User: Which surface of Heat shock protein 15 does this 63-residue minibinder cover?

Target: MSSPTLSVRLDKWLWAARFYKTRSVARTMVDGGKVHYNNQRSKPSKIVELGAQIRLRQGNEEKTIIIEKISEHRRGAPEAQTLYRETEESITKRAEDAEKHKLNALYSPSPDRRPDKKQRRNIIRFKQQ

Starting binder: SEELDERAADILIALMKELRRRGIRLSRRASRRAMERALRENGFSESYFGNVDFDFYYDMFFQ

Modelled complex:
């Protein structure tokens, strides 16, 4: 069994893997209970381990991933994606949630249906986004 | 730059933590204005604001 010679904090690893834009945000998400390490809340200073499971919030999504590489370096997205893999359960759950959101949007009563007013404003502002 | 993004994140997290500590709950729009003011007071230009997901910060602290 190899001994890890590289020690990387959970907050830095999350940033290096590009789950959060800054280390400060990553640290705050861990401290705020939005990240679970092996099914428990953890401190941002937890040293990450190969094979550990992380359940984390990213925007409106929750992902469960397995650590496959330990690195403190934040590279481009293709390289960052090699640091982990998302579990099949997580991928399935997100697909189901996305389908539910599409169905809820179709059935959501829009009492005023003000898409004309919103669409008019949005047409003018689309390029600014 | 990563350094600029980290400075901005520190400023906004500190602001939002202080509002939460004081029990001050702003609307989403007022929170954005407060965050923009905090960045301006710390030397960020208005052109930087497009790099910031203000709704992310609001949701992190006031959801």
């Amino acid at each position: 069994m190899s001994s890890p010679t590289l020690s990387v904090r959970l907050d830095k690893w999350l940033w290096a893997a590009r789950f959060y834009k800054t280390r400060s945000v990553a640290r705050t998400m861990v401290d705020g209970g939005k990240v679970h390490y092996n099914n428990q809340r953890s401190k941002p200073s937890k040293i990450v381990e190969l094979g550990a499971q992380i359940r984390l919030r990213q925007g409106n999504e929750e992902k469960t991933i397995i650590i496959e590489k330990i690195s403190e370096h934040r590279r481009g997205a293709p390289e960052a994606q090699t640091l982990y893999r998302e579990t099949e359960e997580s991928i399935t759950k997100r697909a189901e949630d996305a389908e539910k959101h599409k169905l809820n949007a179709l059935y959501s009563p829009s009492p005023d249906r003000r898409p004309d007013k919103k669409q008019r404003r949005n047409i003018i502002r689309f390029k600014q986004q | 730059s990563e350094e600029l993004d980290e400075r901005a994140a520190d400023i906004l997290i500190a602001l939002m933590k202080e509002l939460r500590r004081r029990g001050i709950r702003l609307s989403r729009r007022a929170s954005r204005r407060a965050m923009e003011r905090a960045l301006r007071e710390n030397g960020f230009s208005e052109s930087y604001f497009g790099n910031v997901d203000f709704d992310f910060y609001y949701d992190m602290f006031f959801q």

Model: It covers the target's loop residues Lys21 and Thr22 and the helix that follows. From the binder's first helix, Glu6 lies against target Thr22 and Arg23 and hydrogen-bonds to the backbone of Arg23 and Ser24, as well as to the Ser24 side chain. Binder Ala9 meets target Thr22, Asp10 hydrogen-bonds to Ser24, and Ile13 rests on Ser24, Val25 and Thr28.

Binder Asn51 makes a backbone hydrogen bond to target Lys21. In the binder's fourth helix, Phe56 and Tyr57 cover target Val25, and Met60 covers Thr28 and Met29. All structures and outcomes here are computed, and none is confirmed by experiment.

User: What does Tyr57Phe/Phe61Trp do to the binder? Tyr57 sits against target Val25, and Phe61 grazes Thr28.

Model: This mutant is predicted to bind worse, so the starting design remains the running best. It has no reliable placement on the target. Either the lost hydroxyl or the larger tryptophan ring could be responsible.

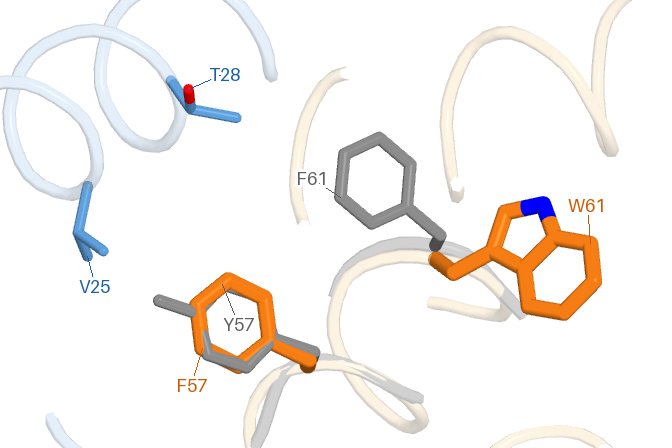
Tyr57Phe/Phe61Trp near target Val25 and Thr28, with old side chains gray, new ones orange and target residues blue. Dashes in these pictures mark polar contacts in a single prediction; the discussion ignores those that don't recur across predictions.

User: How about Ser45Glu/Ser47Ala/Phe62Tyr? These lie in a binder loop, the third helix and the fourth, none in steady contact with the target.

Model: The modelled interface improves, and all three changes enter the running best. The new residues make no steady contact either, but the binder shifts, and its Asp5 now rests against target Lys21 in a salt bridge. That charge pairing may explain the gain, though no single change can be credited.

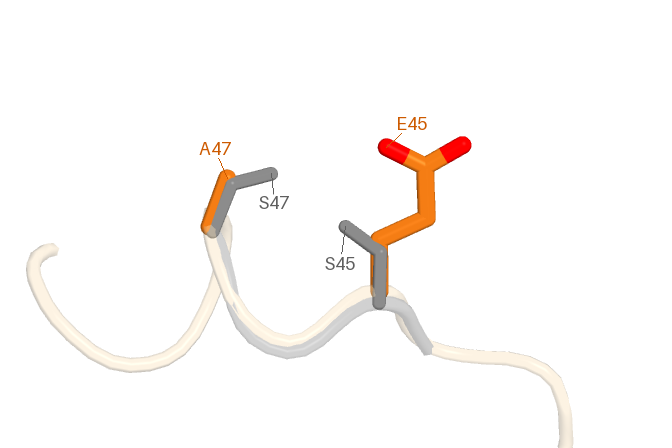
Ser45Glu and Ser47Ala, with no target residue close enough to draw.

User: And Ile11Leu/Arg25Lys/Ala30Leu? Binder Arg25, in a loop, brushes target Gln119, while the other two have no regular partner.

Model: The combination is predicted to be severely damaging and is dropped. No dependable pose emerges, and the loss of such a faint contact hardly explains why.

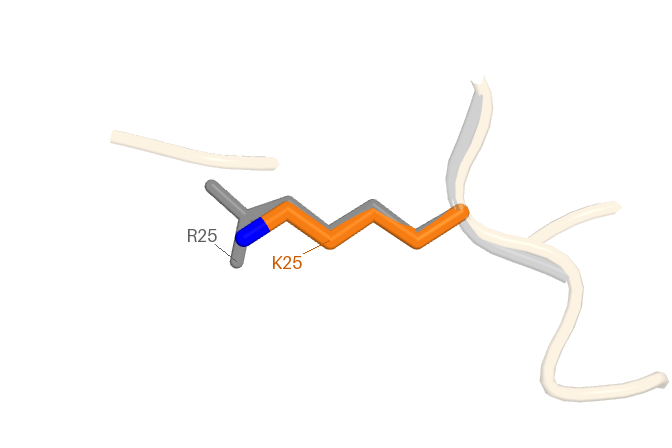
Arg25Lys, with no target residue in drawing range.

User: What of Ala9Tyr/Ala30Gly/Gln63Ser? Ala9 touches target Thr22, Ala30 has no steady contact, and Gln63 makes a backbone hydrogen bond to target Lys34.

Model: The modelled interface deteriorates sharply, leaving the binder's position uncertain and the running best unchanged. A tyrosine ring may not fit where a methyl group meets target Thr22, and glycine could also loosen the binder's second helix.

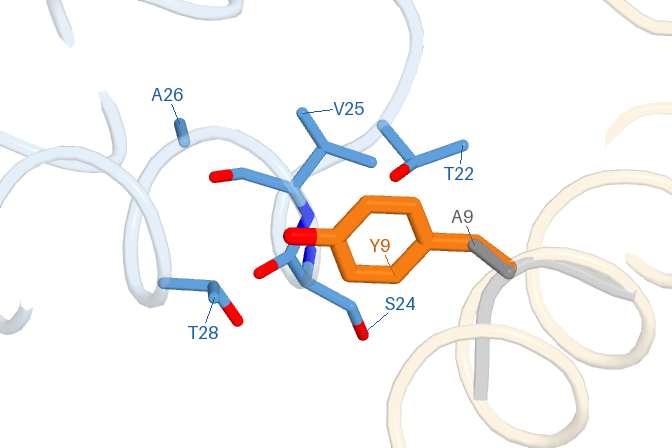
Ala9Tyr beside target Thr22, Ser24 and Val25.

User: Ala34Ile/Ala38Gly alters two alanines in the binder's second helix, neither consistently touching the target. What follows?

Model: It is predicted to bind far worse and is set aside. No clear binding arrangement remains. The contacts offer no explanation, but isoleucine and glycine both favor helices less than alanine, so the fold may suffer.

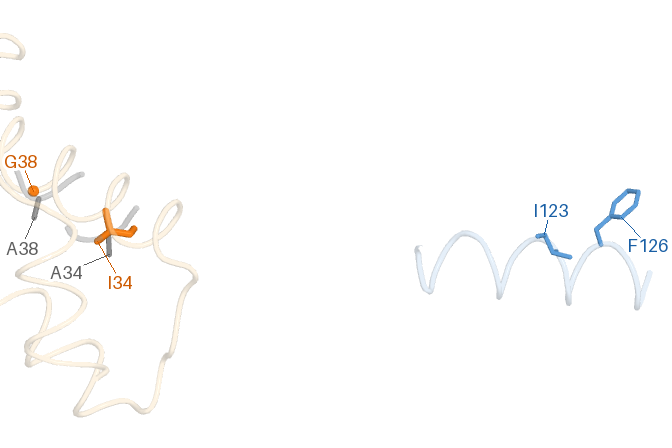
Ala34Ile/Ala38Gly with target Ile123 and Phe126.

User: What happens with Leu12Trp/Arg22His/Asn42Thr? These sit in the binder's first two helices, also without steady target contacts.

Model: Predicted binding falls steeply, and the running best stands. The mutant has no trustworthy pose. Bulky tryptophan might disturb the binder's own packing, but that is conjecture.

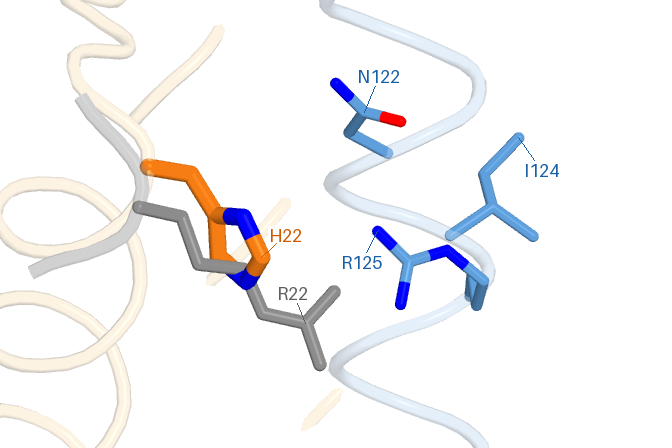
Arg22His with target Asn122, Ile124 and Arg125.

User: How does Ile13Leu/Phe56Trp fare? Ile13 rests on target Ser24, Val25 and Thr28, and Phe56 now touches Tyr20 as well as Val25.

Model: The pair is predicted to be highly damaging and is not kept. The binder can no longer be placed with confidence. Both changes preserve hydrophobic character, so shape may be the problem: leucine branches differently, and tryptophan needs more room around target Val25.

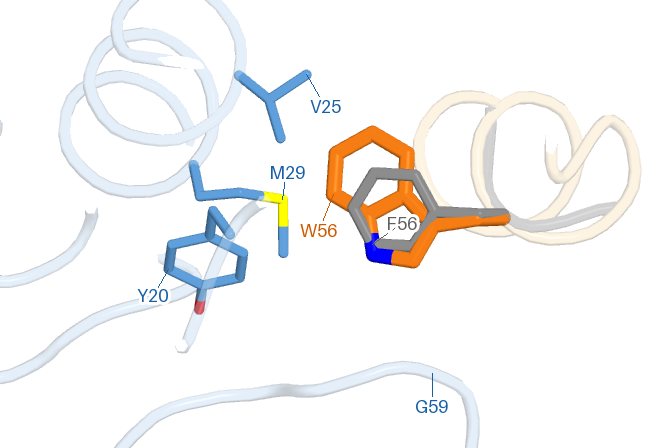
Phe56Trp among target Tyr20, Val25 and Met29.

User: Consider Asp5Glu/Glu6Asp. Asp5 forms the salt bridge with target Lys21, and Glu6 hydrogen-bonds to Arg23 and Ser24.

Model: The modelled interface deteriorates greatly, with no reliable pose, so the original acids stay. Charge is conserved, which suggests that reach matters. Backbone NH groups at the start of a helix suit a carboxylate, and aspartate at binder position 6 may fall short of those on target Arg23 and Ser24. The longer acid at position 5 could contribute too.

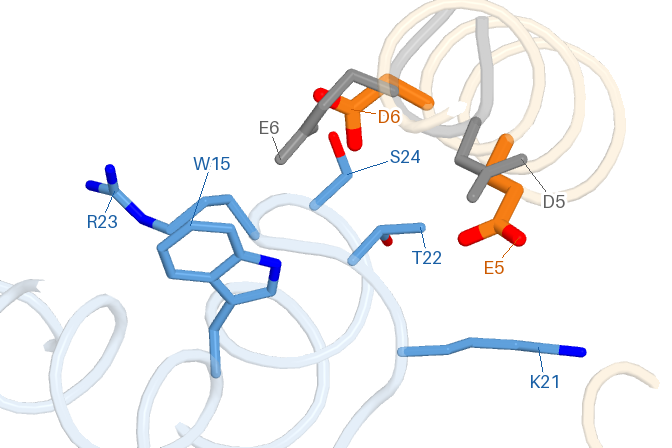
Asp5Glu/Glu6Asp facing target Lys21, Thr22, Arg23 and Ser24.

User: And Asp5Glu/Ala9Tyr/Glu18Asp? Asp5 pairs with target Lys21 and Ala9 meets Thr22, whereas Glu18, further along that binder helix, has no steady partner.

Model: This mutant is predicted to bind much worse and is discarded. Its docking is uncertain. Crowding by tyrosine is again plausible, but Asp5Glu also recurs from an earlier loss, so the blame cannot be assigned.

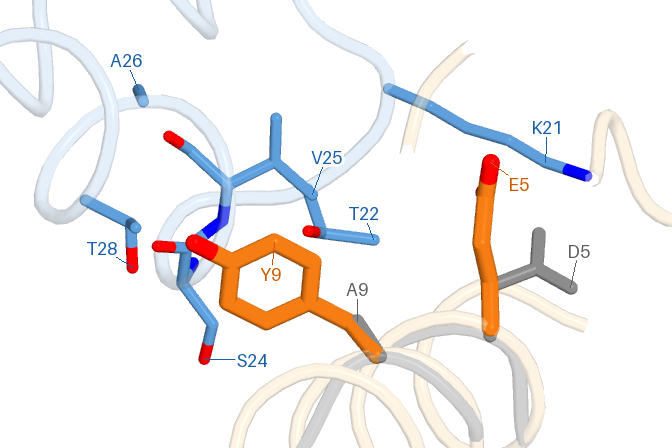
Asp5Glu and Ala9Tyr near target Lys21, Thr22 and Val25.

User: What about Ile11Val/Tyr58Trp? They are in the binder's first and fourth helices, and neither touches the target steadily.

Model: The pair is predicted to be advantageous, and both changes join the running best. The pose shifts, yet neither new residue gains a steady contact. An adjustment within the binder is possible, but the contacts do not account for the improvement.

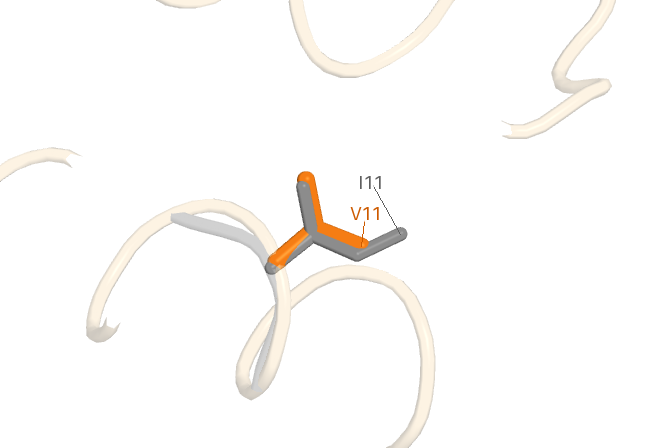
Ile11Val, with no target residue near enough to show.

User: How does Ile13Leu/Glu46Asp compare? Ile13 now lies against target Ser24 and Val25, and Glu46, in the binder's third helix, has no regular contact.

Model: Predicted binding is far worse, so neither change is adopted. No convincing pose is found. A second loss involving Ile13Leu suggests that isoleucine's shape suits this spot, although aspartate could also weaken the third helix.

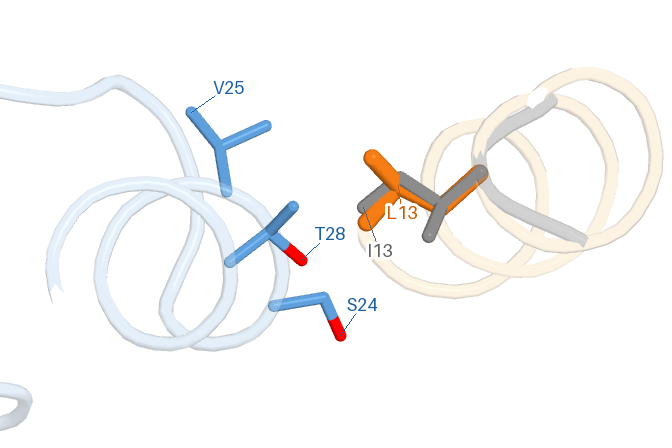
Ile13Leu by target Ser24, Val25 and Thr28.

User: Take Glu6Ser/Asp59Thr/Met60Asn. Glu6 bonds to target Arg23 and Ser24, and Asp59 skims target Asn60. Met60 covers target Thr28 and Met29 and has a backbone hydrogen bond to Lys34.

Model: These changes are predicted to do heavy damage, and the running best is retained. The binder's placement becomes unreliable. Serine lacks glutamate's reach and charge, and polar asparagine is a poor match for target Met29, so two parts of the interface may weaken together.

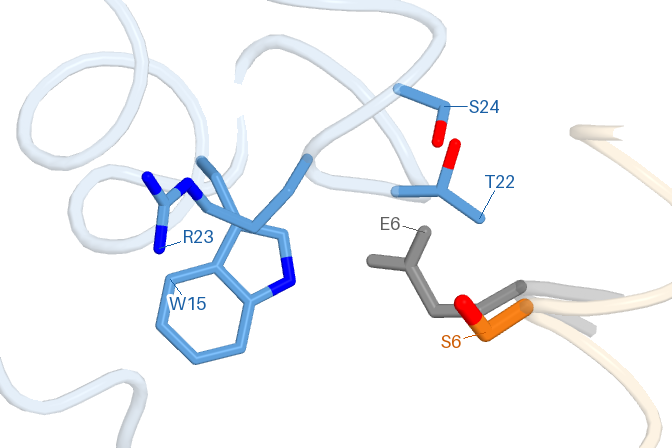
Glu6Ser near target Trp15, Thr22, Arg23 and Ser24.

User: What comes of Ala9Arg/Ile13Glu/Met60Val? Ala9 touches target Thr22, Ile13 touches Ser24 and Val25, and Met60 touches Thr28, Met29 and Lys34.

Model: The modelled interface deteriorates badly, and the mutant is rejected. It lacks a well-defined pose. Arginine may be too large beside target Thr22, glutamate puts a charge against nonpolar Val25, and the shorter valine may not reach Met29. Any of these might suffice.

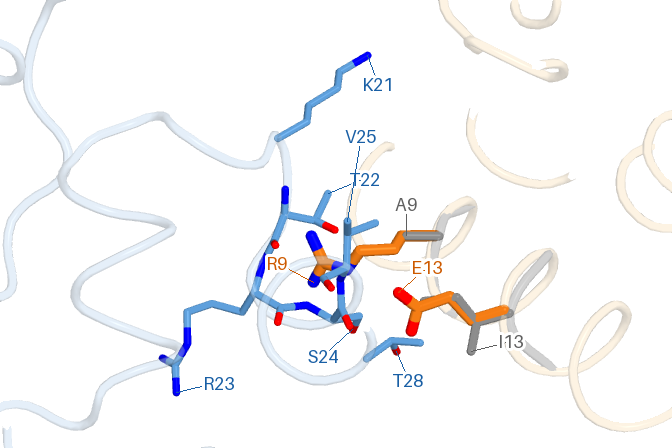
Ala9Arg and Ile13Glu over target Thr22, Ser24, Val25 and Thr28.

User: And Asp5Thr/Glu6Gly/Phe49Tyr? The two acids engage target Lys21 through Ser24, while Phe49, in the binder's third helix, makes no steady contact.

Model: Much worse binding is predicted, and nothing carries forward. No pose is dependable. Threonine cannot form a salt bridge and glycine has no side chain to accept hydrogen bonds, so the likely cause is the loss of polar anchoring.

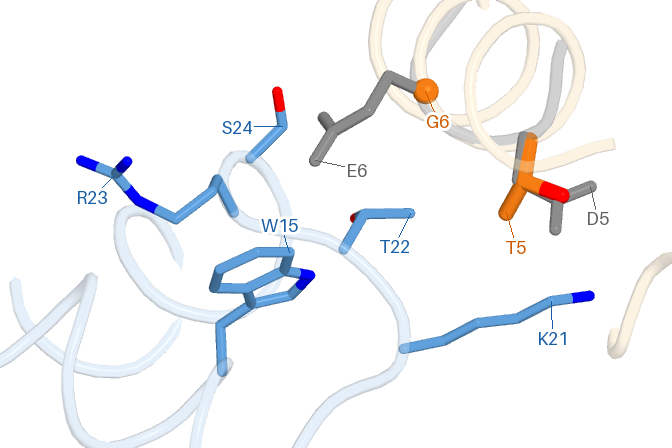
Asp5Thr and Glu6Gly beside target Lys21, Arg23 and Ser24.

User: What does Glu46Gln/Phe56Leu do? Glu46 has no steady target partner, and Phe56 rests on target Val25.

Model: The modelled interface improves greatly, making this mutant the running best. Binder Leu56 keeps the contact with target Val25, Gln46 has no steady contact, and Met60 loses its backbone hydrogen bond to target Lys34. A compact aliphatic side chain may fit Val25 better than a ring, consistent with the loss involving tryptophan here. Removing the charge at binder position 46 may also contribute.

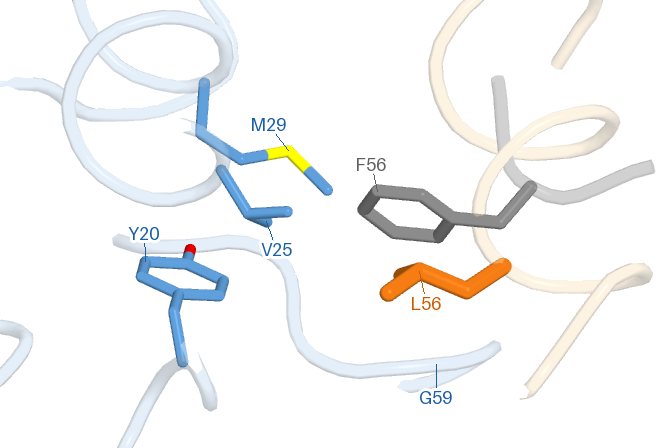
Phe56Leu amid target Tyr20, Val25 and Met29.

User: How about Ala9Gln/Glu36Leu? Ala9 meets target Thr22, and Glu36, in the binder's second helix, has no consistent contact.

Model: The mutant is predicted to bind far worse, so the running best holds. Its position on the target is unresolved. Tyrosine, arginine and glutamine at binder position 9 differ chemically, but all are larger than alanine and all accompany losses, which points to limited space.

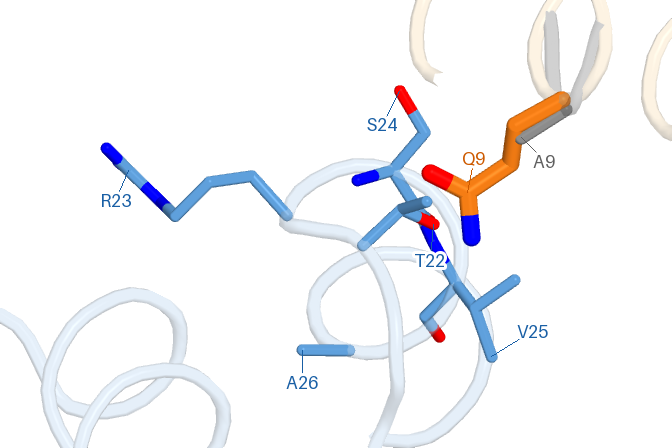
Ala9Gln next to target Thr22, Ser24 and Val25.

User: What is the effect of Glu6Asp/Leu56Pro? Glu6 hydrogen-bonds to target Arg23 and Ser24, and Leu56 sits on Val25.

Model: It is predicted to be very damaging and is not taken up. No credible pose remains. Aspartate again shortens the reach toward the target's backbone, while proline probably distorts the binder's fourth helix.

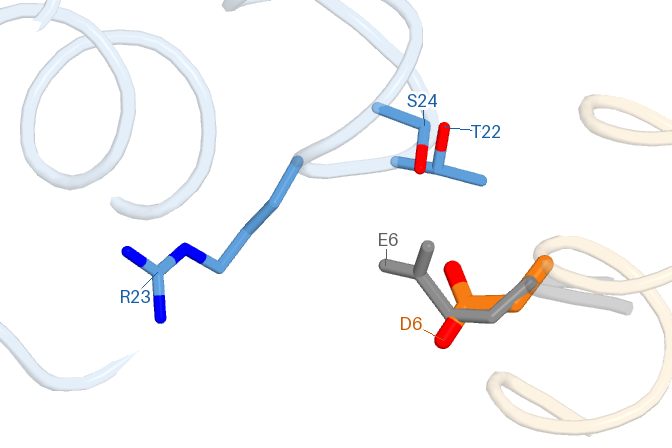
Glu6Asp facing target Thr22, Arg23 and Ser24.

User: Which design comes out best overall?

Model: The one carrying Ile11Val/Ser45Glu/Glu46Gln/Ser47Ala/Phe56Leu/Tyr58Trp/Phe62Tyr. It is predicted to bind far better than the start, with a confidently modelled interface.

Final binder: SEELDERAADVLIALMKELRRRGIRLSRRASRRAMERALRENGFEQAYFGNVDFDLYWDMFYQ

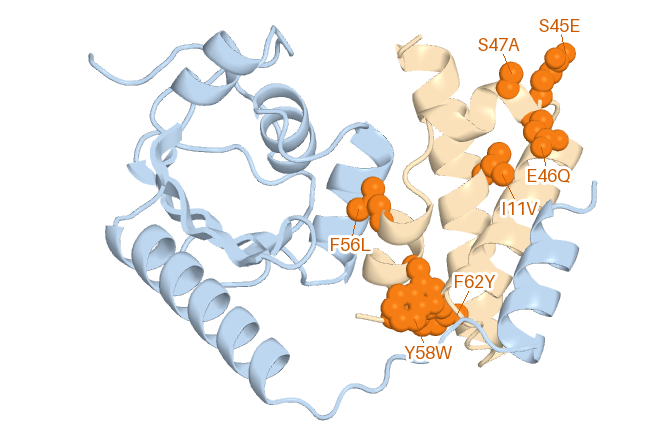
The final complex, with the target pale blue, the binder pale orange and side chains that differ from the start as orange spheres.

User: What does this target want from a binder?

Model: The predictions favor acidic side chains around the start of the target's helix. Binder Asp5 pairs with target Lys21, Glu6 reaches the backbone of Arg23 and Ser24, and Asp10 hydrogen-bonds to Ser24. Binder Asn51 adds a backbone bond to target Lys21, and a small Ala9 fits against Thr22.

Further along, they favor hydrophobic cover. Binder Ile13, Leu56 and Tyr57 surround target Val25, Met60 spans Thr28 and Met29, and Phe61 rests on Thr28. Positions without direct contacts appear to matter too, since changes confined to them accompany both gains and losses.

Every mutant combines changes, so advice on single positions is inferred. In the binder, the predictions argue against lengthening or neutralizing Asp5, shortening Glu6, enlarging Ala9, reshaping or charging Ile13, shortening Met60, placing tryptophan at position 56, and putting glycine or proline into the helices.